Engineer: The target is an IPExxxVDY family protein from Tunicatimonas: MRTSLDISFQYDFVLFGINSPVKEYKLAWLLNQTCICHFKKDQDITLNKDGAATVSFTHYRYQRASQVWRLLENRPSESGLPDIYLMPELSEWNFLLWLHDPGEHISLSQLQQNLKTIPDIESFSQISVDLLANKDNLLF

The starting binder is a nanobody, numbered sequentially: QVQLVESGGGLVQPRGSLRLSCAASGFTIDNKKLSWYRQAPGKEREMVSTISISGGTTNYSDSVKGRFTISRDNAKNTVYLHMNSLKPEDTAVYYCNAGGGRFSPWGQGTQVTVSS

Here is the predicted structure of the unmutated complex.
């Protein structure tokens, strides 16, 4: 449970969009081979859409000391569903890479260099989180 | 807006060479995989070549291996296809693509015609 002081850190994360045609487990594996991380499958992220059925998004998590990394599917984990997104304003990205690093130990430039070497990544970009309308969906 | 503009096509003799260019505007190619496709009349658009974000990995269709070379120049926001030893079967409209993408538009393409 968060305290009032913890609320100021809810939005202290770095976000990348990633497009890749591979399945989420393959992308997690590729990142583990390239980026000095060890993503493991974690509980799906769920959203309640207008009081209707819950929509789920695949989630991989890696923690090292105070760092937490999350790989998130931006589309629902079930195929054939309509375009319901974890972050609708980021619909051009089928994966999101979420990084919380309060000690500032992650070299973002090195991370980006590593991402560039993965042939199965079609594009990526760091996303400015200041203007995201749905950033509450990324509170963990 | 977001646009890809292909150029450098034309009429060329068999065994000739051409260099195609594709300039991106409204976005940068820096963090995008780049691809060339082609479409001959009555056929589906097919992949010709790809180049990874870093430029360290290239792929070619079997029909063009050893004859075509893809390259990227991020400073000019441009991808190239250098085509050698051209054959009549290479006649098509050539298109580039950035990001593999649902987001990247298709341009008008550039016509390459190889005649005997």
């Amino acid at each position: 449970m968060r305290t009032s002081l913890d609320i100021s850190f809810q939005y202290d994360f770095v976000l990348f969009g990633i497009n890749s045609p591979v399945k989420e487990y393959k992308l997690a594996w590729l990142l583990n081979q390239t980026c000095i991380c060890h993503f493991k499958k974690d509980q799906d992220i769920t959203l309640n859409k207008d009081g209707a059925a819950t929509v789920s998004f695949t989630h991989y998590r890696y923690q090292r000391a105070s760092q937490v990394w999350r790989l998130l599917e931006n589309r629902p984990s079930e195929s054939g569903l309509p375009d319901i997104y974890l972050m609708p304003e980021l619909s051009e990205w089928n994966f999101l890479l979420w990084l919380h690093d309060p000690g500032e130990h992650i070299s973002l430039s090195q991370l980006q260099q590593n991402l560039k070497t993965i042939p199965d990544i079609e594009s990526f970009s760091q996303i400015s989180v200041d203007l995201l309308a749905n950033k509450d969906n990324l509170l963990f | 807006q977001v646009q890809l503009v292909e150029s450098g096509g034309g009429l060329v003799q068999p065994r000739g060479s051409l260099r195609l260019s594709c300039a991106a505007s409204g976005f940068t190619i820096d963090n995008k995989k780049l691809s060339w496709y082609r479409q001959a009349p009555g056929k589906e658009r097919e992949m010709v070549s790809t180049i990874s974000i870093s430029g360290g990995t290239t792929n070619y269709s079997d029909s063009v291996k050893g004859r075509f070379t893809i390259s990227r120049d991020n400073a000019k926001n441009t991808v190239y296809l250098h085509m050698n030893s051209l054959k009549p079967e290479d006649t098509a409209v050539y298109y580039c693509n950035a990001g593999g993408g649902r987001f990247s538009p298709w341009g008008q393409g550039t016509q390459v015609t190889v005649s005997s």

All structures and binding outcomes here are computed, not measured.

Engineer: Up, down or flat: how does K32Y+K33R+T57S+G100L in the binder affect predicted binding?

Analyst: Sharply down. Binder K33 originally makes a backbone hydrogen bond with target E122, and T57 rests against target P119. The variant cannot be placed reliably, so its contacts single out no culprit.

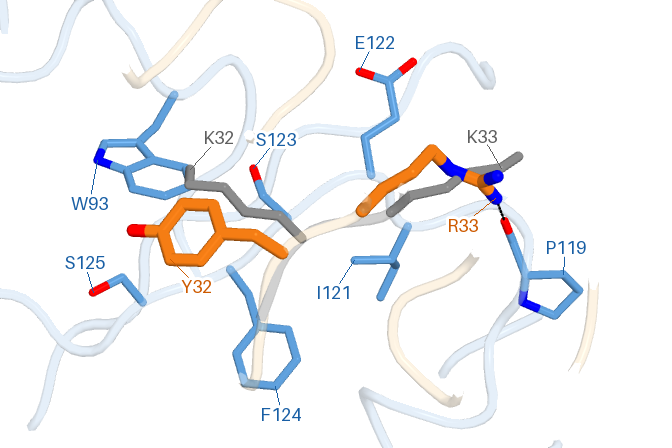
K33R and K32Y near target W93, E122 and S123, with old side chains gray, new ones orange and target residues blue. Here and below, any dashes link polar atoms that lie close in one sampled model; the discussion ignores those that don't recur across predictions.

Engineer: Predict the consequence of R102K for target engagement.

Analyst: Probably no change. CDR3's R102 hydrogen-bonds to target Y85 but sits near the like-charged R75. Lysine keeps the charge and only grazes target Y85, S91 and E92, suggesting that hydrogen bond is dispensable. The parent stays.

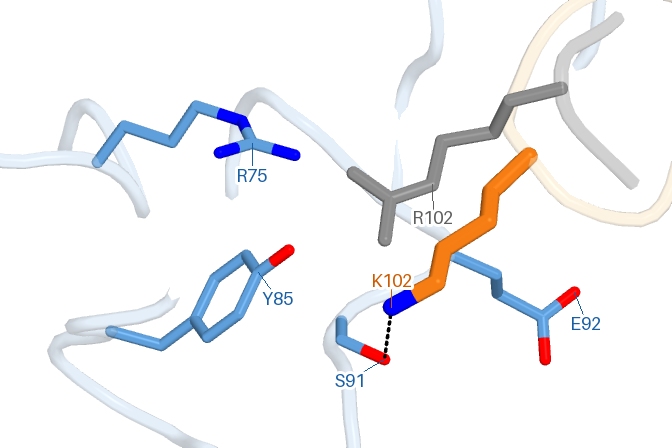
R102K with target R75, Y85, S91 and E92.

Engineer: Could K32Y alone cost the binder some grip?

Analyst: No, the predicted grip tightens. In CDR1, lysine only brushes target E122 and S123, whereas tyrosine lies against W93 and S123, plausibly because its ring offers a broader surface. Binder R102 gains a salt bridge to target E122, though S54 loses its hold on target K116. This becomes the parent.

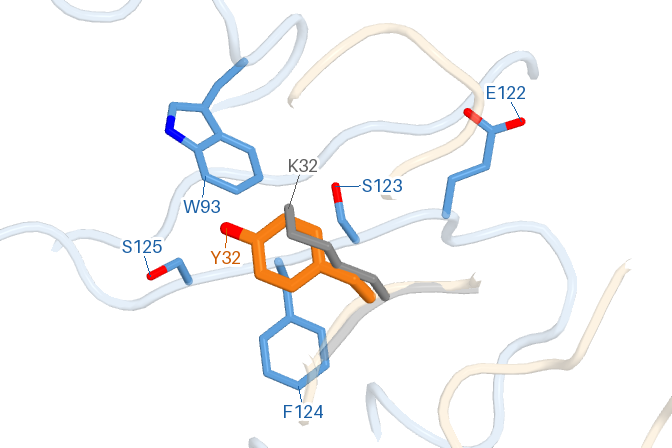
K32Y with target W93, E122 and S123.

Engineer: Does G99S move binding up, down or neither?

Analyst: The prediction is flat. This CDR3 glycine skims target E122 and S123. Serine adds hydrogen bonds to target N19 and S123, but these may only repay the cost of shedding water. It is not kept.

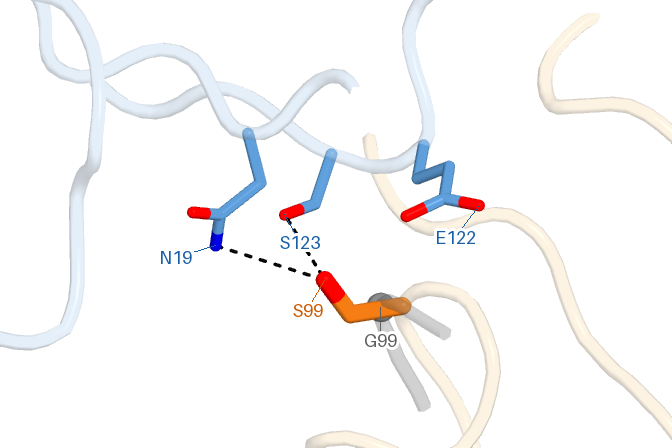
G99S with target N19, E122 and S123.

Engineer: What would G99Y+F103S do to engagement?

Analyst: Probably nothing much. Binder Y99 leans on target E122 and makes a backbone hydrogen bond to S123. S103 gives up phenylalanine's faint contact with target E92 and W93, and the binder's R102 bridge disappears. Gains and losses may cancel, and the parent stands.

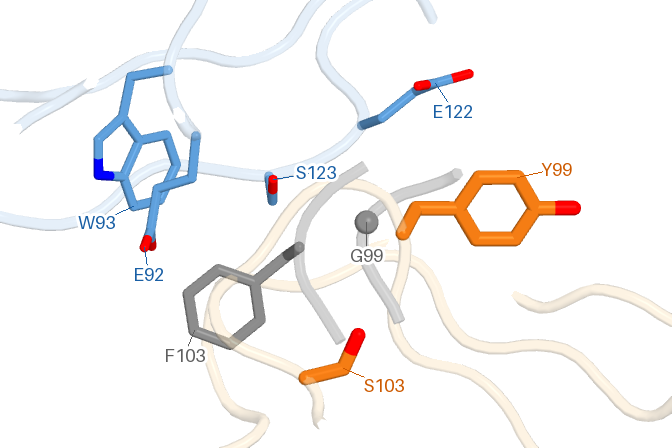
G99Y and F103S with target E92, W93, E122 and S123.

Engineer: Could N31Y+G99Y loosen the grip?

Analyst: Yes, the modelled grip loosens greatly, with no dependable pose. In the parent, CDR1's N31 sits against target F124 and pairs with its backbone. Since Y99 is tolerated alongside S103, I suspect the bulky Y31, though it is not isolated.

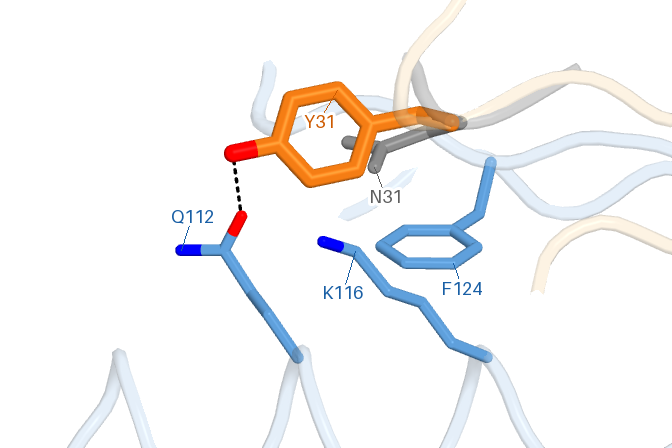
N31Y with target Q112, K116 and F124.

Engineer: Up, down or flat for I53T+G99P?

Analyst: Far down in the prediction, leaving no credible placement. CDR2's I53 nestles among target K116, I121 and F124, a largely greasy patch that may suit threonine poorly. Proline also restricts the CDR3 backbone, so either substitution could be responsible.

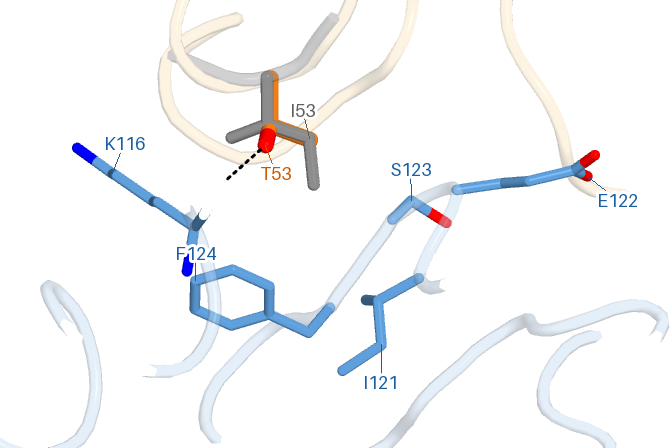
I53T with target K116, I121 and F124.

Engineer: How should Y32D affect engagement?

Analyst: Probably weaker engagement. Aspartate hydrogen-bonds to target S123, and binder F103 now touches that residue, but the ring's contact with target W93 is gone. Lost surface, or negative charge near target E122, could explain the decline. Tyrosine stays.

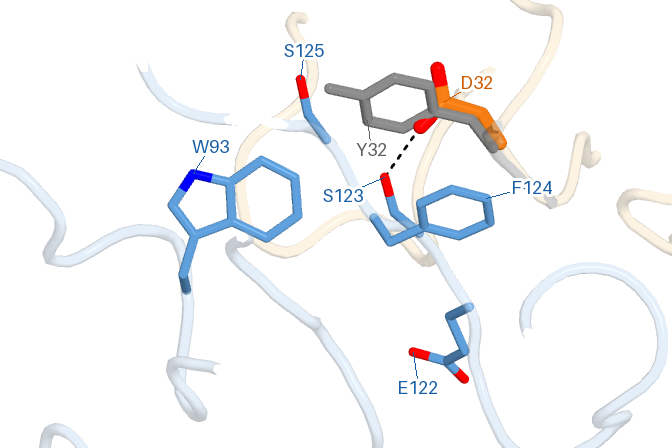
Y32D with target W93, E122 and S123.

Engineer: Might G100F cost some grip?

Analyst: No, the predicted grip stays as before. Glycine grazes target E122, while phenylalanine only grazes N19 and E92. Binder G99 gains a backbone hydrogen bond to target S123, and R102 loses its bridge. The ring seems accommodated but little used, and the parent is unchanged.

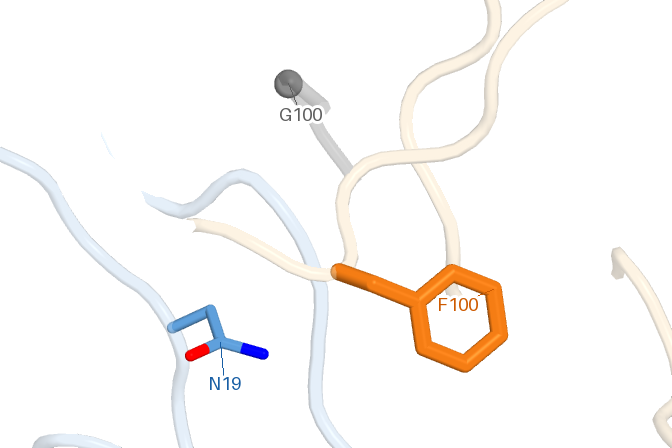
G100F near target N19, with the old binder laid onto the new pose.

Engineer: Which way does Y32W+I53V+S54T+G100K move binding?

Analyst: Steeply down, by prediction. It enlarges the ring beside target W93, trims the side chain against target I121 and F124, and alters two marginal contacts. Without a trustworthy pose, I cannot apportion the blame.

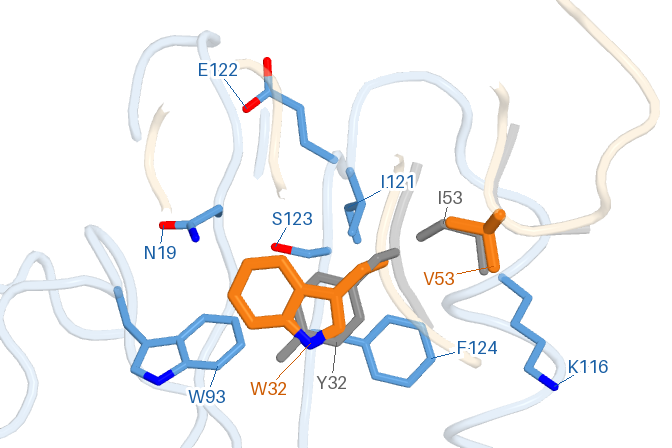
Y32W and I53V with target W93, K116, I121 and F124.

Engineer: Predict engagement for S54D+G99S+G100F+F103R.

Analyst: Probably stronger. Binder D54 settles against the oppositely charged target K116, and R103 turns a faint contact into a salt bridge with target E92. S99 makes a backbone hydrogen bond to target S123 and joins binder I53 against target E122, while F100 stays peripheral. Binder R102 trades its bridge for a hydrogen bond to target Y85.

S99 and F100 are each neutral alone, so the gain may come from the new charges or the combination. This is the new parent.

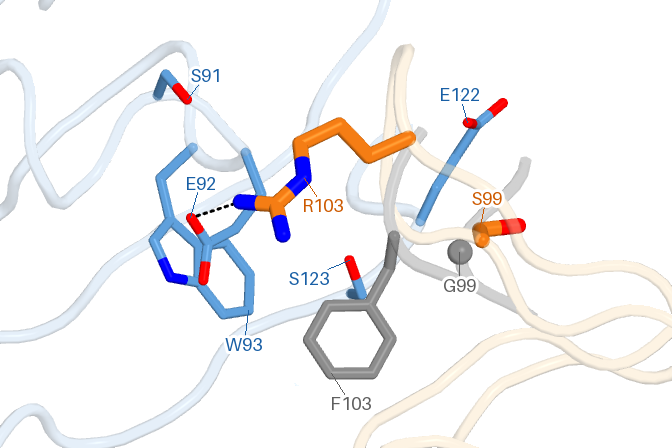
G99S and F103R with target E92, W93, E122 and S123.

Engineer: Could K33R+T57G+S99G+R103N weaken the hold?

Analyst: Yes, the predicted hold weakens. Binder R33 preserves the backbone pairing with target E122, and position 57 has no lasting contact either way. However, binder G99 and I53 no longer press on E122, and N103 drops the bridge to target E92. The losses cannot be separated here, and the parent stays.

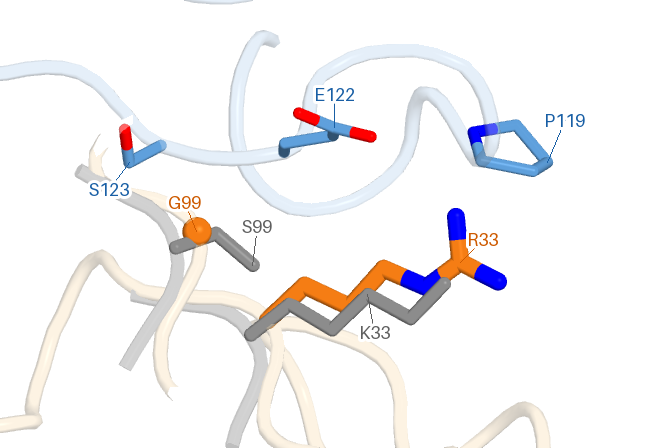
S99G and K33R with target P119, E122 and S123.

Engineer: Up, down or flat with S52T+R103N?

Analyst: Up, the prediction says. In CDR2, S52 has no steady contact, but T52 meets target P119, plausibly through its extra methyl group. Binder K33 gains a salt bridge to target E122, S99 a backbone hydrogen bond to target N19, and R102 contact with target S91. N103 again gives up the E92 bridge, which therefore looks dispensable. Both substitutions pass into the parent, neither tested alone.

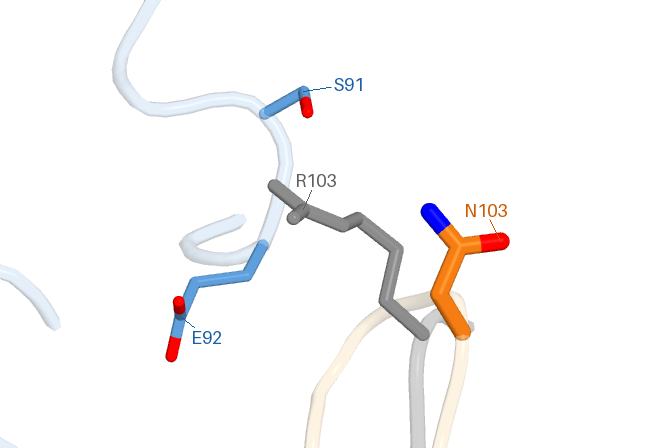
R103N with target S91 and E92.

Engineer: What follows for engagement from Y32H+D54S+S99G+F100R?

Analyst: Probably much weaker engagement. Binder H32 still meets target S123, and R100 gains a salt bridge to target E92. But S54 slips back from target K116, G99 loses target N19 and E122, and the binder's K33 bridge, T52–P119 contact and I53–E122 contact all go. The added charge pair apparently cannot offset that.

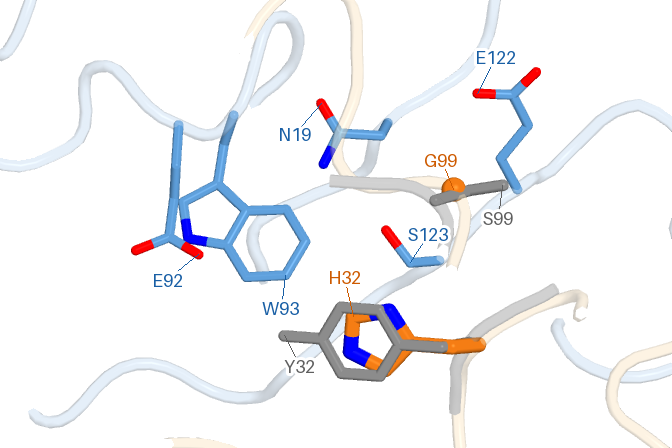
S99G and Y32H with target N19, W93, E122 and S123.

Engineer: Could K33T+I53A cost the binder its grip?

Analyst: Yes, the predicted loss is large, and the pose becomes unreliable. Threonine cannot reproduce K33's salt bridge to target E122, and alanine removes most of the side chain that meets target K116, I121 and F124. Either loss could matter.

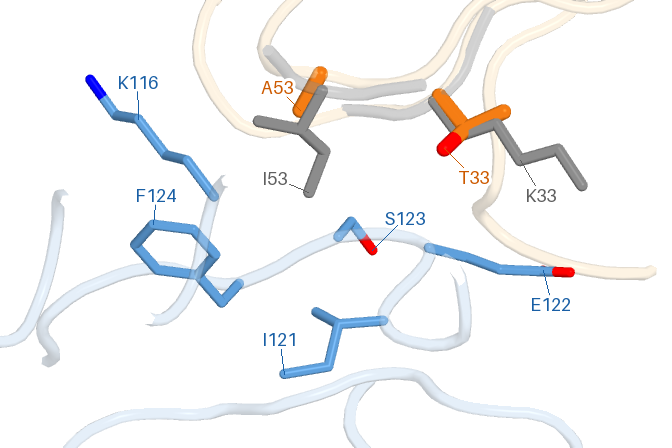
I53A and K33T with target K116, I121, E122 and F124, the variant laid onto the earlier design's pose.

Engineer: Is D54E+S99W up, down or flat?

Analyst: Far down, as modelled. The longer E54 only skims target K116 and T117. W99 retains contact with target E122 and S123 but loses the hydrogen bond to N19. Although binder Y32 regains target W93, the binder's K33 bridge, T52–P119 contact and I53–E122 contact vanish. The added bulk may shift the whole fit.

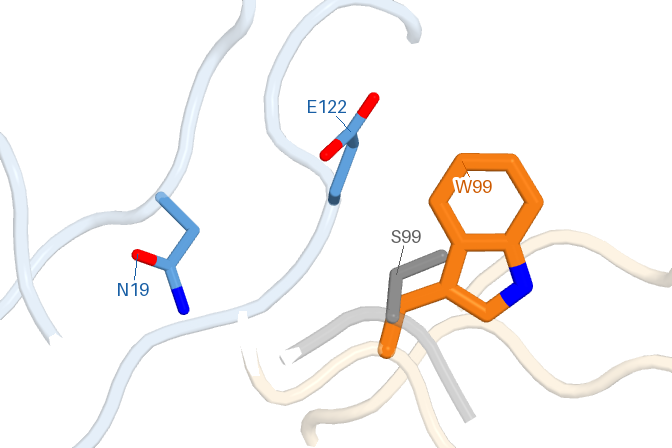
S99W with target N19 and E122.

Engineer: What do you expect for engagement with N31L+Y32H+T57N+S99I?

Analyst: Probably far weaker, with no convincing pose. Binder N31 and S99, both hydrogen-bonded to the target strands in the parent, become larger and hydrophobic, while the ring beside target S123 shrinks. T57 hardly reaches target P119. The contacts cannot identify the cause.

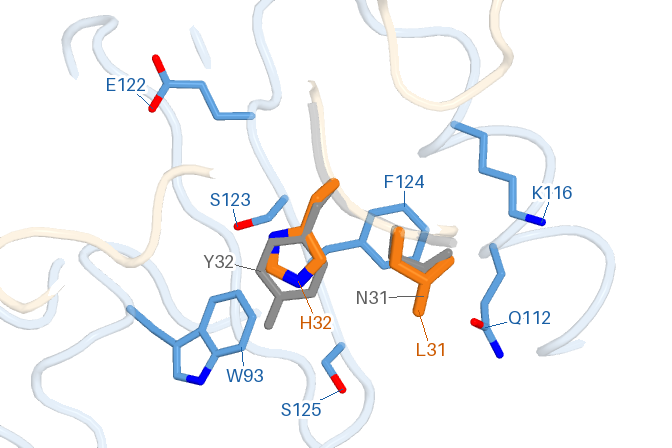
N31L and Y32H with target W93, K116, S123 and F124.

Engineer: Which design comes out best overall?

Analyst: The parent from round 13, carrying K32Y+S52T+S54D+G99S+G100F+F103N. It has a confidently modelled interface and is predicted to bind far better than the start.

Its sequence is: QVQLVESGGGLVQPRGSLRLSCAASGFTIDNYKLSWYRQAPGKEREMVSTITIDGGTTNYSDSVKGRFTISRDNAKNTVYLHMNSLKPEDTAVYYCNASFGRNSPWGQGTQVTVSS

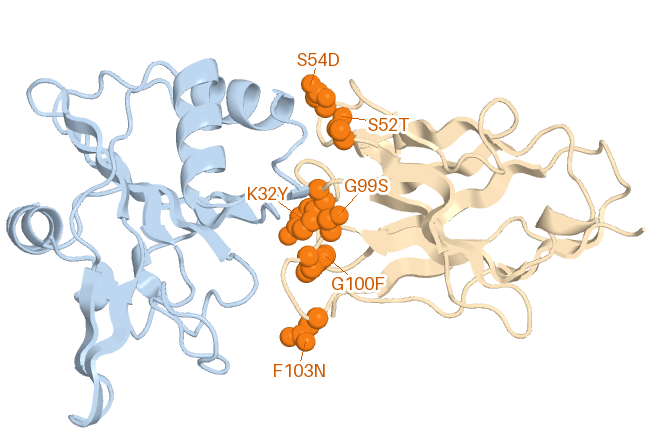
The final complex, with the target pale blue, the binder pale orange and side chains that differ from the start as orange spheres.

Engineer: What does this target want from a binder?

Analyst: The predictions favor a close fit along the target's E122–F124 strand. Binder N31 and K33 pair with its backbone, lysine supplies a positive charge for E122, and tyrosine at 32 covers S123, outperforming both lysine and aspartate.

In CDR2, they favor hydrophobic I53 against target I121 and F124, flanked by T52 at target P119 and a short acidic D54 at target K116. In CDR3, small polar S99 reaches target N19 and S123, G101 pairs with the backbone of target E92, and R102 forms a salt bridge with target D83. Binder positions 100 and 103 look more permissive, and a salt bridge to E92 does not guarantee a gain.

Avoid aspartate at binder position 32. Be wary, too, of enlarging N31, shrinking I53, removing K33's charge, or lengthening D54 while adding bulk at 99, although those warnings all rest on combined substitutions.